An arginine stands out from one helix of the target, a Nitrosopumilus output domain-containing protein from Thermococcus. It offers a binder two things: a positively charged tip to pair with and a long carbon stem to lean against. The binder here is a nanobody.

Target sequence: MSSAEDIVVRAVTYAVEKANPTLKNLLEFHLKTTTGKGYELAYEDPKMFKEAVSKLFGEYSGRLLEMLIISYFKEKVGLKENIEDLEDLVEYVKKIYGE

Starting nanobody: EVQLLESGGGLVQPGGSLRLSCAASGFAIDFFTMSWVRQAPGKGPEWVSGIHPGSGSTYYADSVKGRFTISRDNSKNTLYLQMNSLRAEDTAVYYCARDIKRDNQDVIDYRGQGTLVTVSS

Predicted structure:
């Protein structure tokens, strides 16, 4: 397991749990049944992850969850720079850890 | 503001033990590779030990394997270095560091002021 993947998955799963603790299992099941992947999809293919989330919760709620993931990540990293979307978050993490 | 503050250094006899602490603020230590680096008087810096983000896999320089143990307490946002079987060559200022990769090179992003460990009879 790469450090970059672990960081992304930790940020995503924390944000999901913070929004609603019971949601974590529901979203994981949805991801697995629709894409064949768990939360690692957020790192491997953030666009597909966002599409799957939007299909389950709608685009508005999916965007809110994306913003929460980014906010949590910035807090934990001590980052002041703006990150616009999940794709940019994943690229930032790869830059830090050389992936 | 990102800050790292080391403590726990002191004078100890060969064969003794010390535990160093590094209190971090402004970021979560389990989101980065955290490391200990030491600098003996008149010498360049020497990497000692590191702990990976997330799972917390640990790794050590050959010179300290089996004697030193790196660990962290995420609830206290604190990094530790347990140093056992200390030797005179372990005498150095010990620094806690946050590591990042930049242009595919490992670089220290932030480090503390250091804590002095002196191993002497």
């Amino acid at each position: 397991m790469s450090s970059a993947e672990d960081i992304v998955v930790r940020a995503v799963t924390y944000a999901v749990e913070k929004a609603n603790p019971t949601l974590k299992n529901l979203l994981e099941f949805h991801l697995k049944t629709t894409t064949g992947k768990g939360y690692e999809l957020a790192y491997e293919d953030p666009k597909m992850f966002k599409e799957a989330v939007s299909k389950l919760f709608g685009e508005y709620s999916g965007r809110l969850l994306e913003m929460l993931i980014i906010s949590y990540f910035k807090e934990k990293v001590g980052l002041k720079e703006n990150i616009e979307d999940l794709e940019d978050l994943v690229e930032y993490v790869k830059k830090i850890y050389g992936e | 503001e990102v800050q790292l503050l080391e403590s726990g250094g002191g004078l100890v006899q060969p064969g003794g033990s010390l535990r160093l602490s590094c209190a971090a603020s402004g970021f979560a230590i389990d989101f980065f590779t955290m490391s200990w680096v030491r600098q003996a008087p008149g010498k360049g810096p020497e990497w000692v030990s590191g702990i990976h983000p997330g799972s917390g896999s640990t790794y050590y320089a050959d010179s300290v394997k089996g004697r030193f143990t790196i660990s962290r307490d995420n609830s206290k946002n604190t990094l530790y270095l347990q140093m056992n079987s200390l030797r005179a060559e372990d005498t150095a200022v010990y620094y806690c560091a946050r590591d990042i990769k930049r242009d595919n090179q490992d670089v220290i992003d932030y480090r503390g002021q250091g804590t002095l460990v002196t191993v002497s009879s």

Every structure and every verdict on binding comes from a computer model, with nothing measured at the bench. Residues are numbered sequentially along each chain, not by an antibody scheme.

At the start, the nanobody's first binding loop, CDR1, makes most of the contacts. Its D30 forms a salt bridge with that arginine, target R10, while F31 lies against target R10, Y72 and K76. Binder F27 and F32 both meet target V77, and F32 also reaches Y97. Binder A28 shares a backbone hydrogen bond with target K76, and R98, in CDR3, hydrogen-bonds to the backbone of V77. This is the initial working design. Mutations always refer to the nanobody, and each candidate is built from the working design and compared with it.

F27Y+F32P+I100V+N104L scores below the working design. The model cannot place this candidate reliably, so there are no new contacts to read. Both phenylalanines beside target V77 change, whereas I100 only grazed target I96 and N104 had no stable partner. Proline removes a ring and constrains the backbone, making it a plausible suspect, but the four effects cannot be separated.

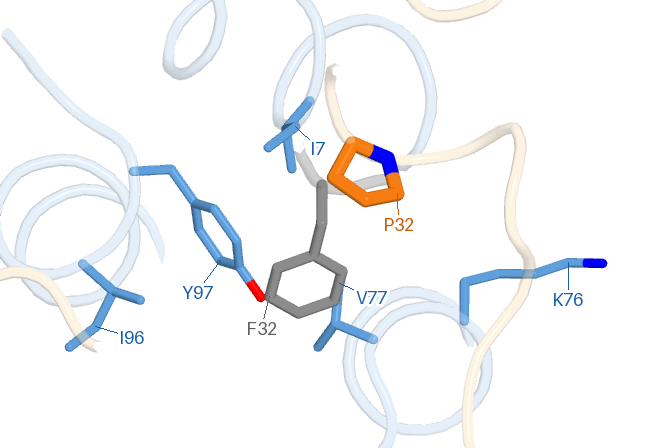
F32P, with the old side chain in gray, the new one in orange, and target residues including V77, I96 and Y97 in blue. Each close-up shows one of several predicted models, with close polar atoms joined by dashes; the discussion ignores those that don't recur across predictions.

D30E is predicted to be damaging. Glutamate keeps the charge that paired with target R10, yet the binding geometry becomes uncertain. In this setting, the extra carbon may position that charge less well.

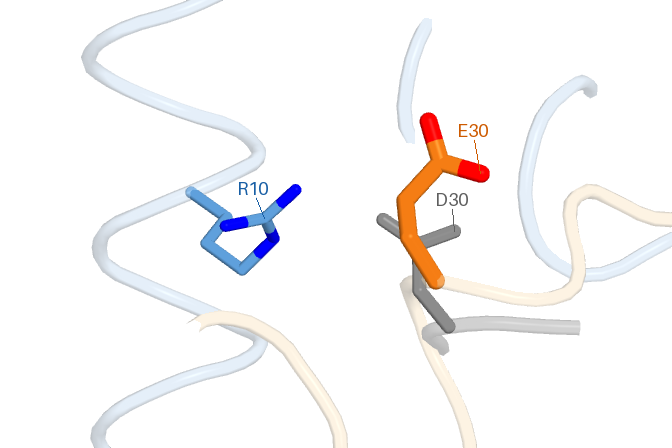
D30E beside target R10.

With F31I, the nanobody is far less likely to bind, by the model, and has no clear position on the target. A shorter, branched side chain probably cannot span target R10, Y72 and K76 as the ring does.

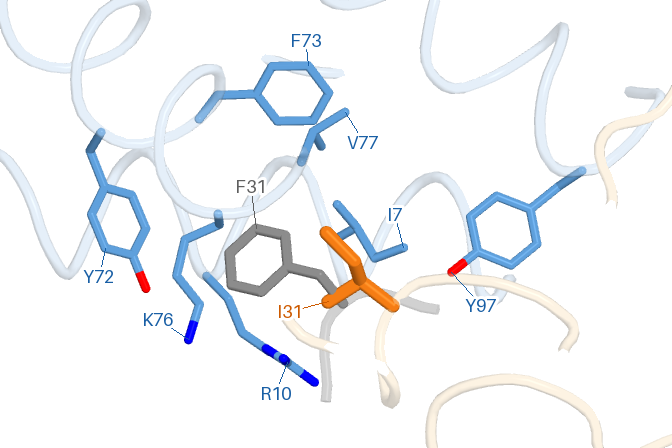
F31I among target residues including R10, Y72 and K76.

D30T scores far below the working design. Threonine is neutral and cannot form the salt bridge with target R10, and no dependable complex emerges. The larger drop than with glutamate suggests that the charge matters.

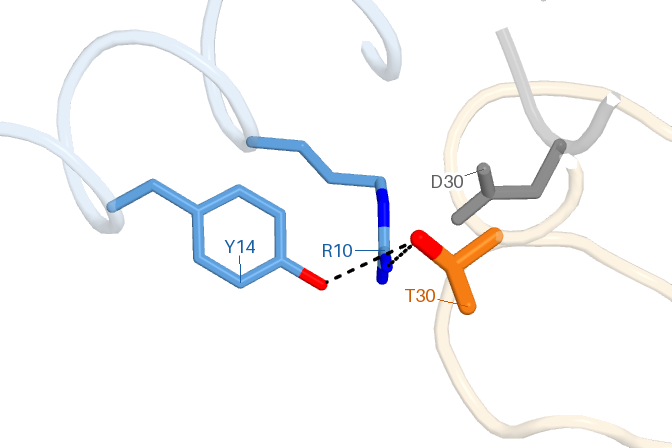
D30T with target R10 and Y14.

F32D is predicted to be severely damaging. A ring resting against target V77 and Y97 becomes a small acid, and the placement turns unreliable. Burying a charge against nonpolar groups is costly, which may explain the loss.

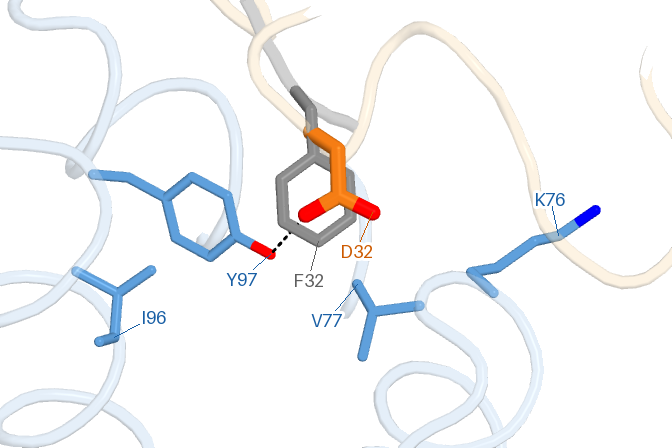
F32D near target K76, V77, I96 and Y97.

F31L makes binding much less likely, by the model, and leaves the arrangement unresolved. Leucine is still hydrophobic, so the patch around target R10, Y72 and K76 seems to need more than that, perhaps a broad, flat face.

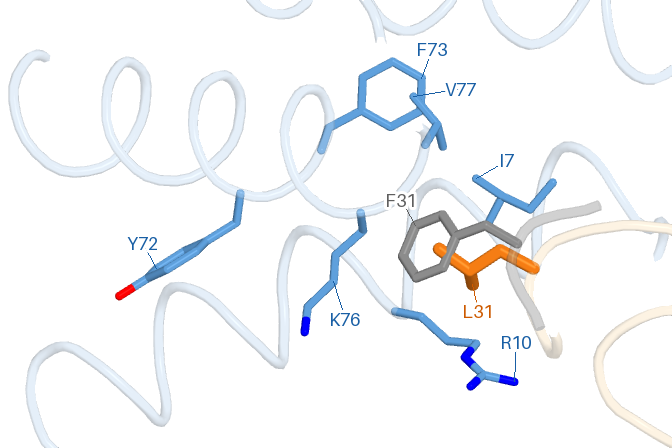
F31L with target residues including I7, R10, Y72 and K76.

F27S+F31S+F32L+G54L scores far below the working design, with no trustworthy placement. G54 only brushed target R10, but the three phenylalanines supplied much of the contact with R10, K76 and V77. Losing those rings is a likely cause, though no single mutation can be blamed.

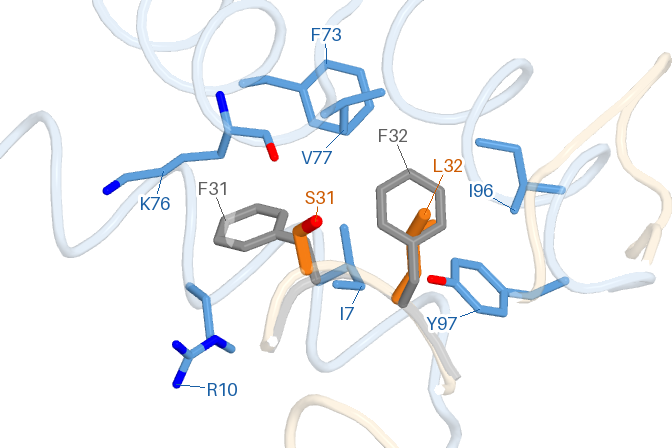
F31S and F32L, laid onto the earlier design's pose, with target residues including R10, K76, V77 and Y97.

For F27Q, the prediction is heavy damage. A flexible polar chain replaces the ring against target V77, and the model no longer settles on a complex. Valine's side chain offers an amide no hydrogen bonds, so the pairing is probably poor.

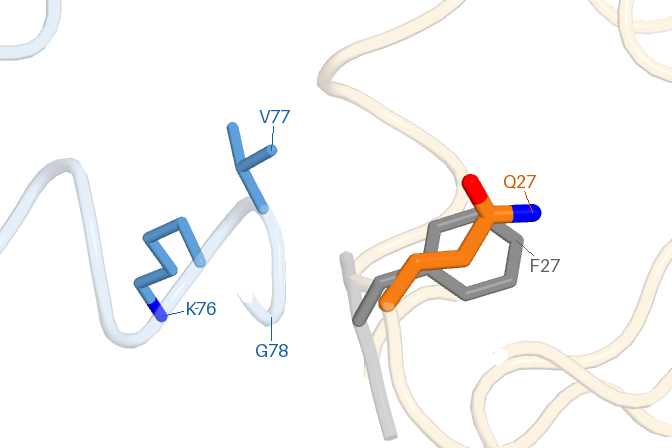
F27Q beside target K76, V77 and G78.

F27I also scores far below the working design. Isoleucine should suit target V77 chemically, yet the nanobody's position is again uncertain. Together with glutamine, this suggests that the ring's size and shape count.

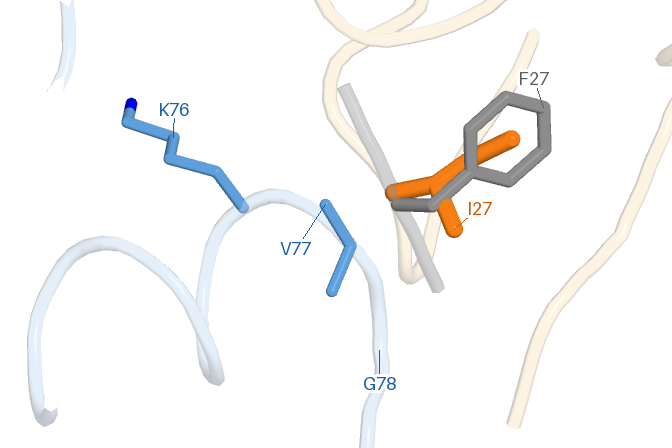
F27I beside target K76, V77 and G78.

A28Q+F32V+P53I+S55M is much less likely to bind, by the model. Beforehand, A28 sat against target K76, F32 met V77 and Y97, P53 skimmed target D6, and S55 had no consistent contact. Crowding at 28 or a gap at 32 could be responsible, but without a reliable structure both are guesses.

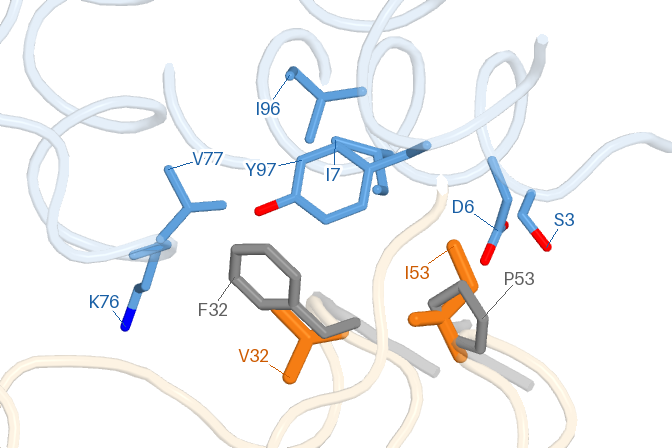
P53I and F32V with target residues including D6, V77 and Y97.

G26A is predicted to be tolerated, scoring about level with the working design. Glycine lightly touches target E75 and G78, and alanine adds only a faint contact with V77. This looks like the rim of the interface, and the mutation is not kept.

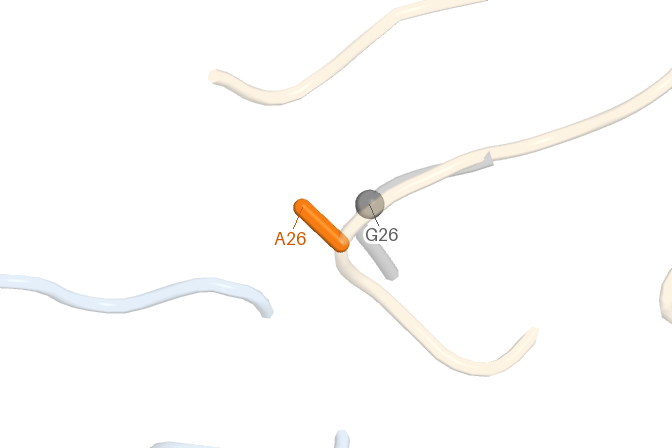
G26A, with no target residue close enough to be drawn.

F31W scores far above the working design and is carried forward. Tryptophan keeps the contacts with target R10 and K76, gives up Y72, and gains I7 and A11. Its backbone also hydrogen-bonds to target Y97. The larger double ring probably covers nonpolar surface that phenylalanine cannot reach, which fits the poor showing of the smaller leucine and isoleucine.

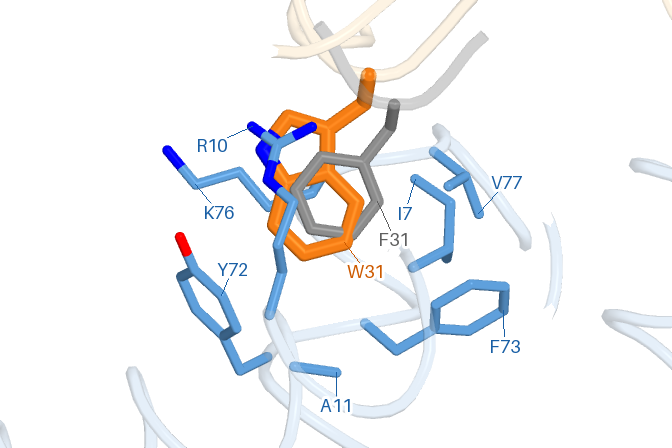
F31W among target residues including I7, R10, A11 and K76.

Q105M leaves the prediction essentially unchanged and is not adopted. Neither glutamine nor methionine makes lasting contact with the target, so there seems little to gain or lose.

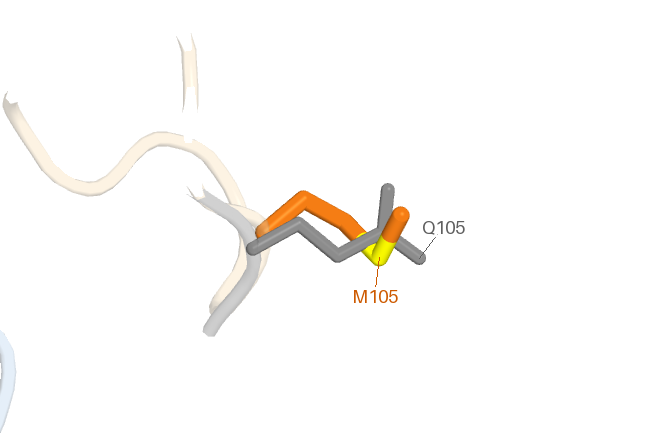
Q105M, with no target residue near enough to show.

G54E is less likely to bind, by the model. Glutamate makes fuller contact with target R10 than glycine did, but the nanobody shifts. Binder W31 gains target Y14, F32 trades target Y97 for I7, and I100 picks up Y97. Meanwhile, W31 loses its hydrogen bond to Y97, and binder K101 loses a backbone hydrogen bond with target I96. Those losses may outweigh the new contacts.

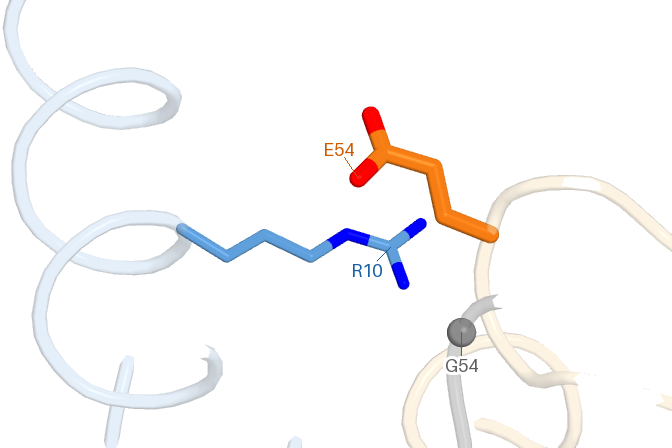
G54E beside target R10.

R98G is predicted to be highly damaging. Glycine removes the side chain that hydrogen-bonds to the backbone of target V77, and the complex becomes ill-defined. The bond may be an anchor, though extra flexibility at the base of CDR3 could also contribute.

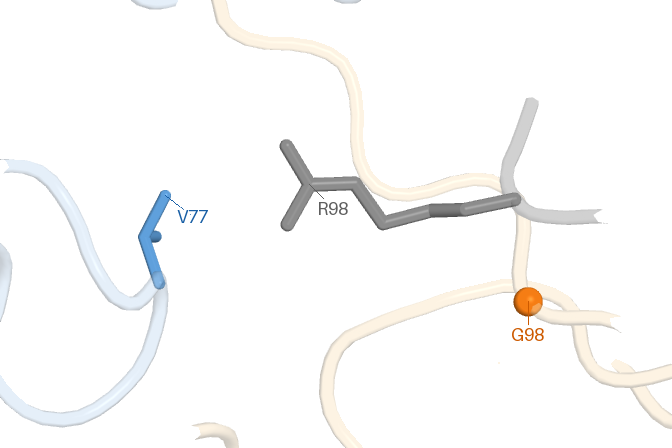
R98G beside target V77.

D30E+H52R+G54L+D99L is predicted to be advantageous, and all four mutations join the working design. Where glycine just reached target R10, L54 nestles against D6, I7 and R10. Binder E30 keeps the salt bridge with R10 but lacks a backbone hydrogen bond that D30 had been making to it. Positions 52 and 99 have no persistent target contact before or after. The added leucine surface is a tempting explanation, but no candidate isolates it. D30E scored lower on its own in the starting design, so its cost may be outweighed here or depend on its neighbors.

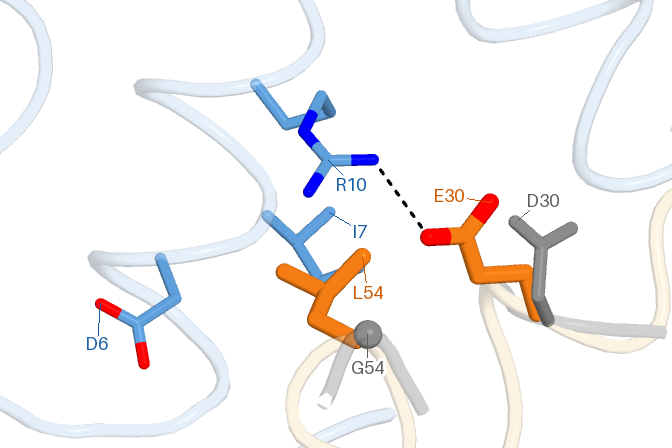
G54L and D30E with target D6, I7 and R10.

W31F+F32H+L54G+S55D scores far below the working design and cannot be placed with confidence. It removes the tryptophan touching target I7, R10, A11, F73 and K76, along with the leucine against D6, I7 and R10. It also puts a more polar ring beside target V77 and an acid at a position without stable contacts. Undoing F31W probably contributes, though the other mutations may too.

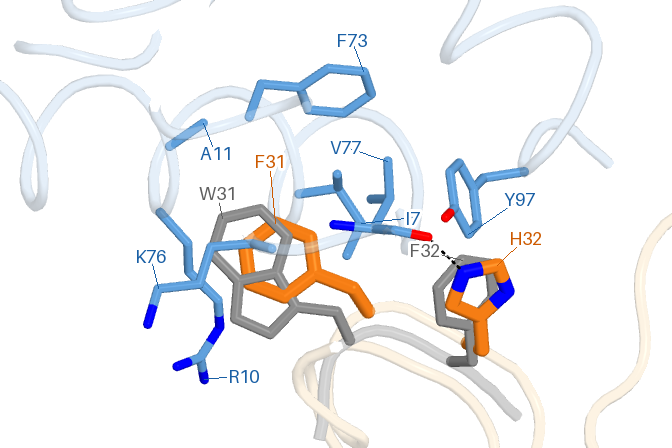
W31F and F32H with target residues including I7, R10, A11 and V77.

The best design overall is D30E+F31W+H52R+G54L+D99L, which scores far above the start and has a confidently predicted interface.

Final nanobody: EVQLLESGGGLVQPGGSLRLSCAASGFAIEWFTMSWVRQAPGKGPEWVSGIRPLSGSTYYADSVKGRFTISRDNSKNTLYLQMNSLRAEDTAVYYCARLIKRDNQDVIDYRGQGTLVTVSS

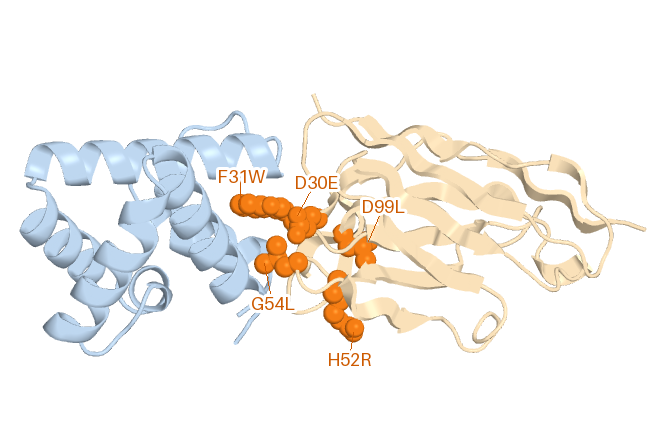
The whole final complex, with the target in pale blue, the binder in pale orange, and side chains that differ from the start as orange spheres.

Against this target, the predictions favor an aromatic CDR1. The clearest preference is for tryptophan at binder position 31, reaching from target I7, R10 and A11 across to F73 and K76. Phenylalanines at 27 and 32 cover target V77. Around target R10, the favored design pairs an acid at 30 with the charge and sets a leucine at 54 alongside, although the leucine's benefit is only inferred from a combination.

Hydrogen bonds to the target's backbone complete the modelled interface: binder A28 with K76, R98 with V77, and K101 with I96, which binder I100 also leans against. The predictions argue against non-aromatic replacements at 27 and 31, an acid at 32 or 54, and losing the charge at 30 or the arginine at 98.